# Fitting a minibinder to Immunity protein 50

A leucine lies on a strand of Immunity protein 50, part of a greasy patch bordered by acidic side chains. This patch was the site for a helical minibinder of 63 residues. All structures here came from modelling, and effects on binding were predicted by evaluating the modelled interfaces, not measured.

Target sequence: MRITLTALHSDPSSALWVDFRCAFGEGRGQWLGAPPQVAQEHEVELSLEDEFRWQHNLWASAGPEPQMTRDKDGLHITGQLLQVDEDGGAALAIGASIILLSVQGCTRPLPGFISLLARQVSLQPLAL

Starting binder: LSEKLRRAVRVRARLFLTQEFGPGYSRARLRSFERVLEAIAEREGRLTHLQALRAFEAWLARQ

The two are predicted to dock like this:
Amino acid sequence: MRITLTALHSDPSSALWVDFRCAFGEGRGQWLGAPPQVAQEHEVELSLEDEFRWQHNLWASAGPEPQMTRDKDGLHITGQLLQVDEDGGAALAIGASIILLSVQGCTRPLPGFISLLARQVSLQPLAL
Amino acid sequence: LSEKLRRAVRVRARLFLTQEFGPGYSRARLRSFERVLEAIAEREGRLTHLQALRAFEAWLARQ
């Protein structure tokens, strides 16, 4: 996923959090690379470490528009849930990007459009 | 290999095989491609979608 950094935030634990914009809107996540600068463009792998539970923090969406927004509660994503394996391992498409996540209790037919609220978001910068 | 990386290998391998061969792909193909992804994950300490895509294209060309 191609992103542009719009803000940097440090916390007392020395974790670096970034605000970013992308083709689908705006986001926020923990930066796992060398310290970046605002306005830099990066290709990243976005990861969601949350445990997603159907009807709690992940639910059906009408779709089909991929969307990403951030607010005080966390990162909101709308995308297409492609598969959920027996162990809960799942793949979510947002545009051409694939996000891996853990999902419990999903009973809807797949593929299907979903929305989620994530609080444990990380960004791994990629070497191109 | 961590449990997180093993899960990532399984999810990515099944995704590419389903896309190429449908849900009826053979278990032999799954194991063959999983071994390729496991080697990448062990060497790199991570497994990205782009790494898995490139590996799938190379593996598919050998089929």

That leucine was the target's Leu100. The binder's first helix crossed the patch, laying Val11 and Arg12 against Leu100, and Leu15 against the target's Leu82, Gln83 and Ile98. The binder's Lys4, Arg10, Arg12 and Arg14 formed salt bridges with the target's Glu49, Asp87, Glu45 and Asp85, respectively. A loop and the start of helix 3 added contacts near Glu45.

Every substitution below was made in the binder, and each mutant was compared with its parent, the best design up to that point.

## Mutant 1

Arg7→Asn + Val11→Tyr gave a large predicted loss, and the binder could not be placed reliably. In helix 1, Arg7 had hydrogen-bonded to the target's Ser102 and Asp87 backbone, while Val11 rested against Gly89 and Leu100. Asparagine may have been too short, or tyrosine too bulky. The starting design remained the parent.

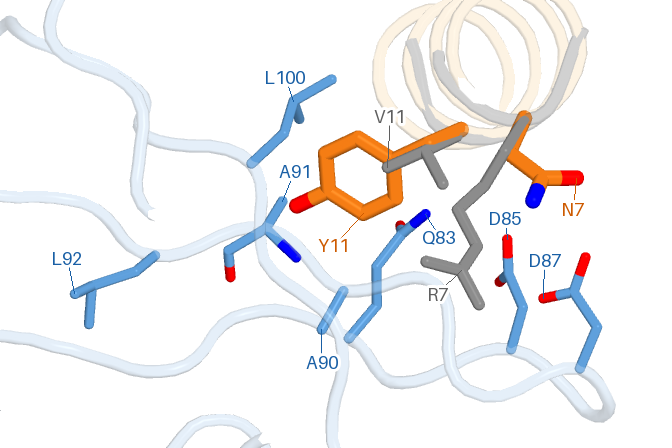
Val11→Tyr + Arg7→Asn laid onto the parent's pose near Gln83, Asp87 and Leu100, with old side chains gray, new ones orange and target residues blue. Here and below, any dashes link polar atoms that lie close in one sampled model; some don't hold up in repeat predictions, and the text doesn't count them.

## Mutant 2

Val11→Ile + Thr48→Asp was expected to hurt badly, leaving no dependable pose. Isoleucine added only one carbon at position 11. In the loop, Thr48 had leaned on the target's Glu45 and Leu126, so aspartate may have brought two negative charges together. Neither substitution was kept.

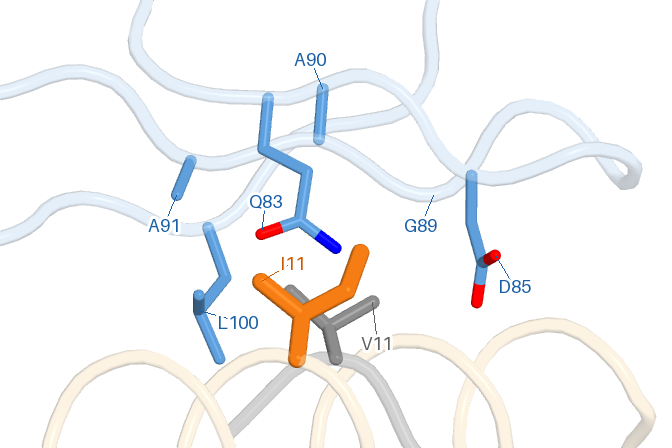
Val11→Ile beside the target's Gly89, Ala91 and Leu100.

## Mutant 3

With Lys4→Arg + Ala8→Pro, the prediction was a loss, and the parent stayed. Lys4's salt bridge to the target's Glu49 disappeared, as arginine found no lasting partner despite its positive charge. Pro8 merely grazed the target's Leu100, as alanine had, but lacked a backbone NH and may have strained helix 1.

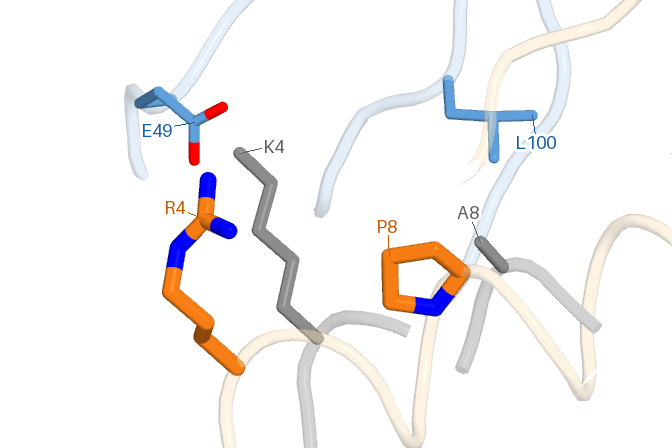
Lys4→Arg + Ala8→Pro with the target's Glu49 and Leu100.

## Mutant 4

Lys4→Arg + Leu15→Met brought a steep predicted loss and was dropped. No trustworthy pose emerged. Leu15 had nestled among the target's Leu82, Gln83 and Ile98, where flexible, unbranched methionine might fit less snugly. Arg4, which had missed the target's Glu49 in mutant 3, could also have contributed.

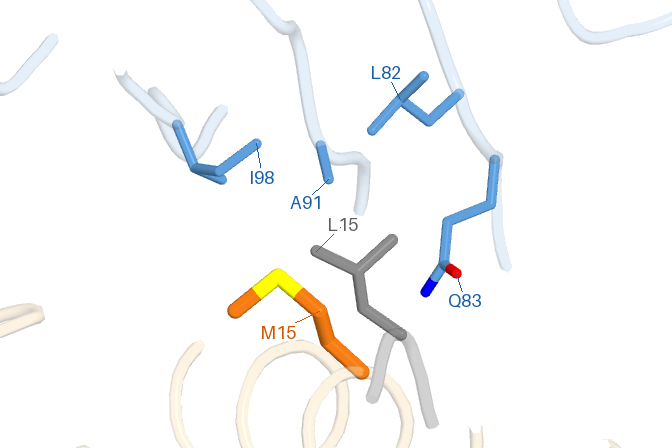
Leu15→Met among the target's Leu82, Gln83, Ala91 and Ile98.

## Mutant 5

Val11→Lys + Leu15→His was expected to hurt greatly. Both original side chains had covered the target's hydrophobic patch, around Leu100 and Ile98. Burying charged or polar groups there would mean stripping away their water, a plausible reason why the placement became uncertain. The parent was retained.

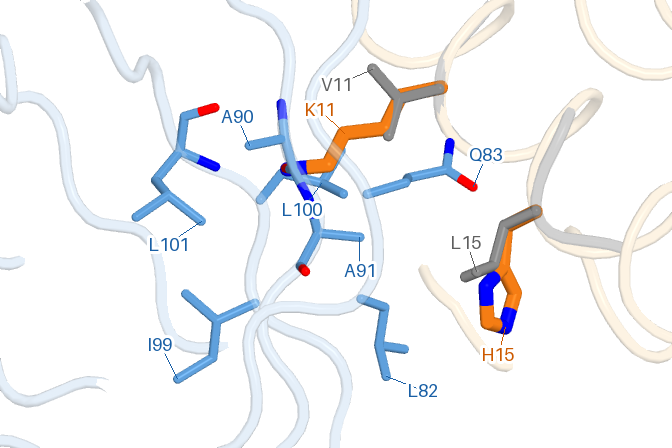
Val11→Lys + Leu15→His laid onto the parent's pose near the target's Leu82, Gln83 and Leu100.

## Mutant 6

A large predicted loss followed Val11→Asp + Arg12→Met, which had no reliable pose and was set aside. Aspartate put a negative charge where valine had met the target's Gly89 and Leu100. Methionine could not reproduce Arg12's salt bridge to the target's Glu45, although the two effects could not be separated.

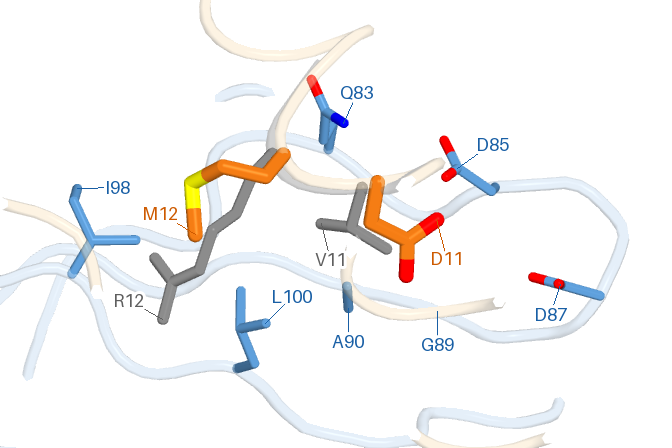
Val11→Asp + Arg12→Met laid onto the parent's pose near the target's Asp85, Gly89 and Leu100.

## Mutant 7

Arg7→Tyr + Ala8→Val was expected to hurt severely, and its position on the target was unresolved. A rigid, neutral ring probably could not copy Arg7's hydrogen bonds to the target's Asp87 and Ser102. Valine, less suited to helices than alanine, also added bulk near the target's Leu100. The parent stood.

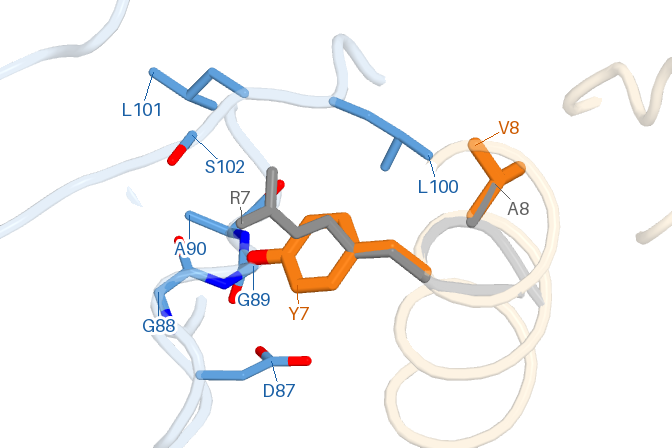
Arg7→Tyr + Ala8→Val laid onto the parent's pose near the target's Asp87, Leu100 and Ser102.

## Mutant 8

For Arg10→Lys + His49→Tyr, the predicted loss was large, with no convincing pose, so neither was kept. Lysine preserved the charge that had paired with the target's Asp87. In helix 3, the binder's His49 had touched the target's Ile98 and hydrogen-bonded through its backbone to Glu45, an arrangement the larger tyrosine may have crowded.

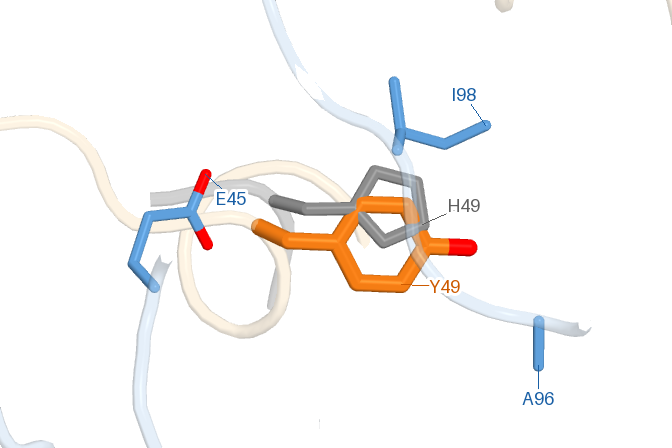
His49→Tyr laid onto the parent's pose beside the target's Glu45, Ala96 and Ile98.

## Mutant 9

Glu3→Arg + Thr18→Arg produced a predicted gain and became the new parent. Neither position in helix 1 had made steady contact before. The longer Arg18 now lay against the target's Gln83 and hydrogen-bonded to it. Arg3 still had no partner, though the added positive charge may have suited this acidic site. Either substitution could have contributed.

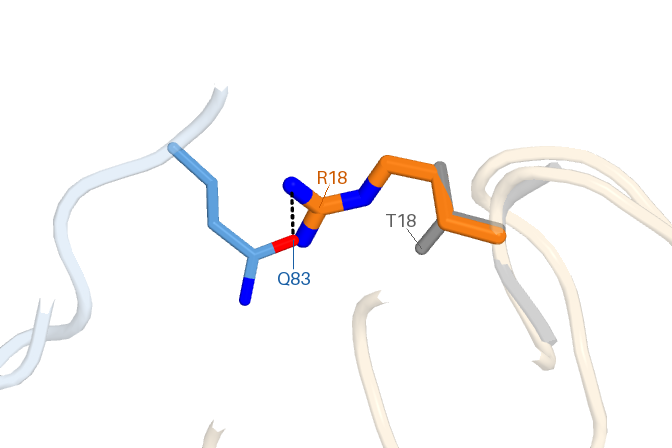
Thr18→Arg with the target's Gln83.

## Mutant 10

Arg46→Ser + His49→Tyr was expected to hurt substantially and was not adopted. The complex could not be modelled with confidence. Serine shortened a loop side chain that had rested on the target's Gln124. Tyrosine again replaced the histidine beside the target's Ile98, strengthening the suspicion of crowding without proving it.

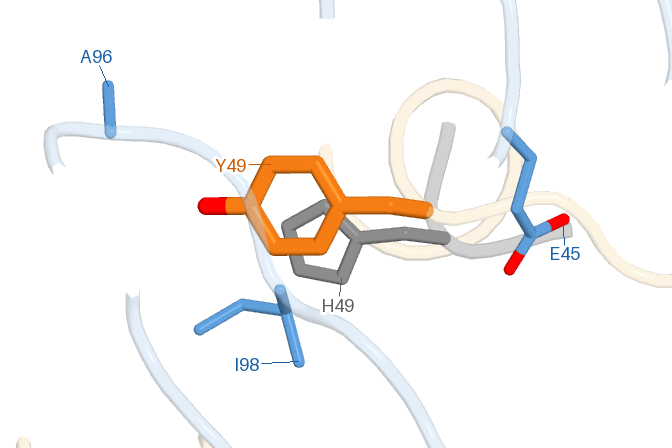
His49→Tyr near the target's Glu45, Ala96 and Ile98.

## Mutant 11

Arg14→Asp + Leu15→Met led to a heavy predicted loss and no credible pose. In this parent, Arg14 had formed salt bridges with the target's Asp85 and Glu86, so aspartate likely turned attraction into repulsion. Methionine again replaced the leucine beside the target's Leu82 and Ile98. Both were discarded.

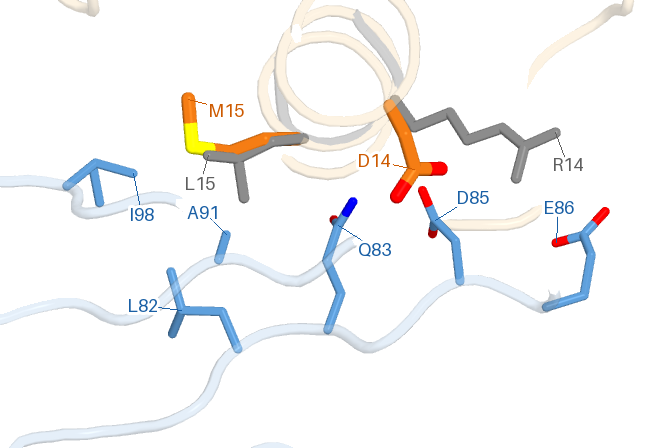
Leu15→Met + Arg14→Asp laid onto the parent's pose near the target's Leu82, Asp85, Glu86 and Ile98.

## Mutant 12

The prediction for Lys4→Ile + Arg14→Ala was a large loss, leaving the parent in place. Nonpolar side chains replaced the binder's partners for the target's Glu49, Asp85 and Glu86. The pose became unreliable even without a new repulsive charge, suggesting that these salt bridges had helped position helix 1.

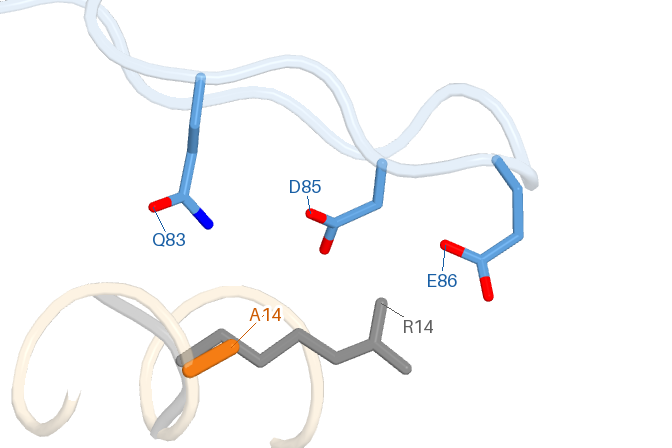
Arg14→Ala laid onto the parent's pose near the target's Gln83, Asp85 and Glu86.

## Mutant 13

Arg14→Tyr + Leu15→Arg was expected to hurt greatly and was not kept. The binder adopted a different pose. Tyr14 lay against the target's Ala91, Ile98 and Leu100 instead of pairing with Asp85 and Glu86, while Arg15 only brushed Ala96 and Ile98. Swapping the charged and hydrophobic roles of these neighbors apparently mismatched the helix and its original site.

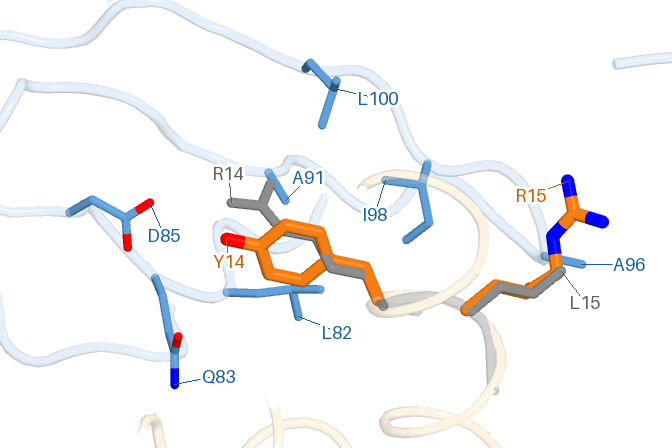
Arg14→Tyr + Leu15→Arg near the target's Asp85, Ile98 and Leu100, with the old binder laid onto the new pose.

## Mutant 14

Arg10→Asn + Thr48→Tyr registered a large predicted loss, with no secure placement, and the parent was unchanged. Arg10 had only skimmed the target's Asp85 and Asp87 in this parent, so little direct contact was at stake there. Tyrosine may have been too large for the loop position where Thr48 met the target's Glu45.

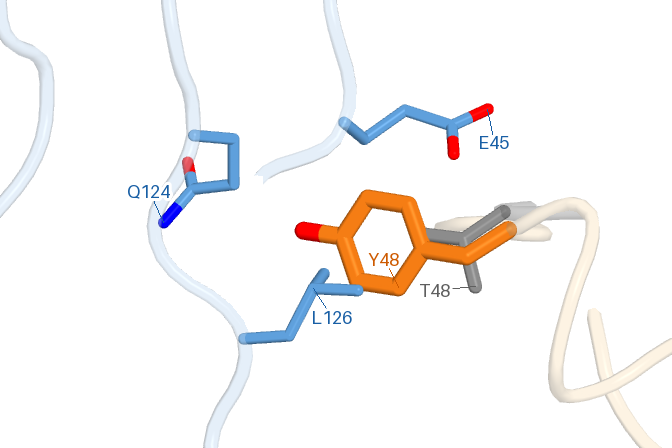
Thr48→Tyr near the target's Glu45, Gln124 and Leu126.

## Mutant 15

His49→Gln + Leu53→Arg was expected to help, and both substitutions passed into the next parent. The binder's Gln49 preserved histidine's backbone hydrogen bond to the target's Glu45 and its contact with Ile98. Position 53, also in helix 3, had no steady target contact before or after. The contacts therefore did not explain the gain.

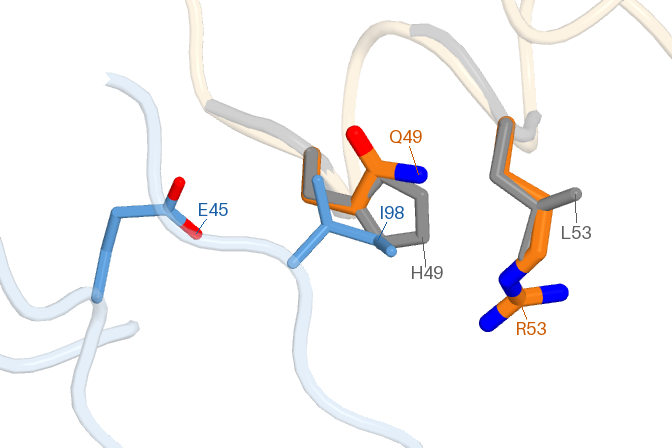
His49→Gln + Leu53→Arg with the target's Glu45 and Ile98.

## Mutant 16

Val11→Phe + Thr48→Val came with a sharp predicted loss and was rejected. No reliable pose remained. Val11 had fitted against the target's Gly89, Ala90, Ala91 and Leu100, perhaps too closely to admit a ring. Valine kept Thr48's shape but removed its hydroxyl beside the target's Glu45.

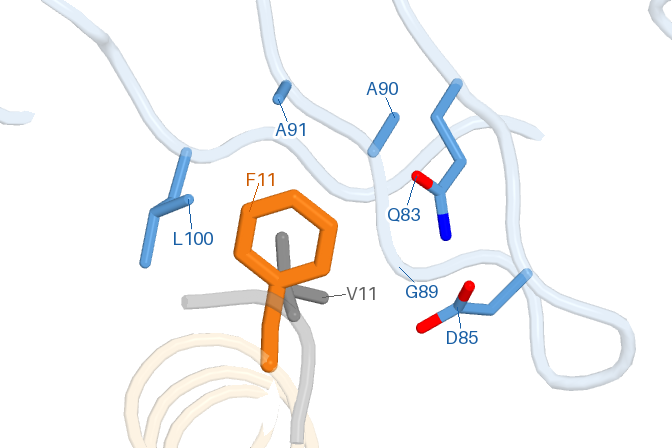
Val11→Phe among the target's Gly89, Ala90, Ala91 and Leu100.

## Mutant 17

Arg12→Tyr + Glu34→Met yielded a predicted gain and became the parent. Tyr12 gave up the salt bridge to the target's Glu45 but stayed against Leu100, a plausible partner for an aromatic ring. Position 34, in helix 2, made no steady target contact in either form.

Elsewhere, the backbone of the binder's Leu15 gained a hydrogen bond to the target's Gln83. The binder's Gln49 now touched the target's Ser97 and hydrogen-bonded to the Ala96 backbone. Salt bridges from Arg10 to the target's Asp87 and from Arg14 to Glu86 were lost. A better overall fit may have outweighed them, but neither substitution could be credited alone.

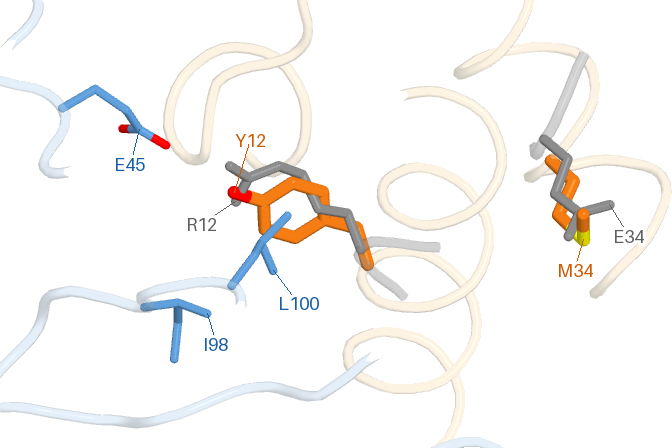
Arg12→Tyr + Glu34→Met with the target's Glu45, Ile98 and Leu100.

## Mutant 18

Lys4→Pro + Ala8→Ile was expected to hurt considerably and was not retained. Ile8 made fuller contact with the target's Leu100, and Leu15 gained contact with Gln83. However, Pro4 lost the salt bridge to the target's Glu49, and Arg7 lost its bonds to Asp87 and Ser102. The extra packing apparently could not compensate for loosening this end of helix 1.

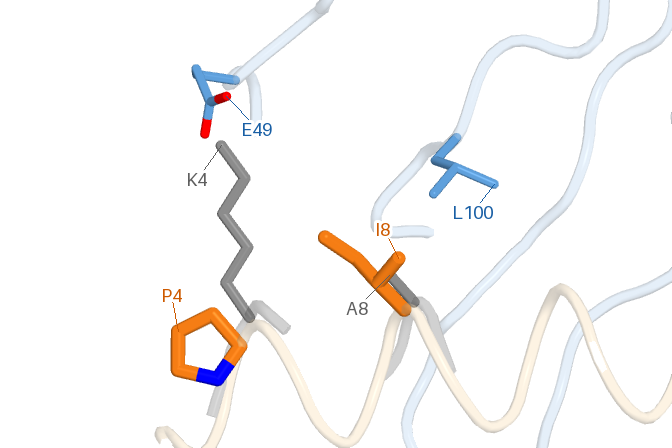
Ala8→Ile + Lys4→Pro with the target's Glu49 and Leu100.

## The resulting design

Mutant 17 was the best overall, with a confidently modelled interface and a large predicted gain over the start. It carried Glu3→Arg + Arg12→Tyr + Thr18→Arg + Glu34→Met + His49→Gln + Leu53→Arg.

Final binder: LSRKLRRAVRVYARLFLRQEFGPGYSRARLRSFMRVLEAIAEREGRLTQLQARRAFEAWLARQ

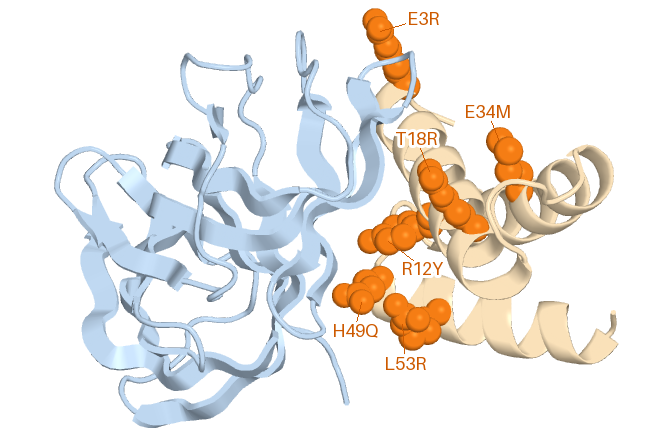
The whole final complex, with the target pale blue, the binder pale orange and side chains that differ from the start as orange spheres.

## What this target wants

The predictions favored a hydrophobic center on helix 1: compact Val11 against the target's Gly89, Ala91 and Leu100, Leu15 against Leu82 and Ile98, and Tyr12 against Leu100. Around it they favored long, positive side chains, with Lys4 reaching the target's Glu49, Arg7 reaching Asp87 and Ser102, and Arg14 reaching Asp85. Arg18 accompanied a predicted gain, although its contact with the target's Gln83 did not persist in the final model.

At the start of helix 3, the models favored small, polar Thr48 beside the target's Glu45. They also favored flexible Gln49, which hydrogen-bonded to Glu45 and to the target's backbone at Ala96 and Ile98.

The predictions argued against charge or added bulk at binder position 11, replacing Leu15, Thr48 or the positive residues at 4, 7 and 14, proline early in helix 1, and tyrosine at 49. Because every mutant carried a pair of substitutions, these preferences remained inferences, strongest where different pairings pointed the same way.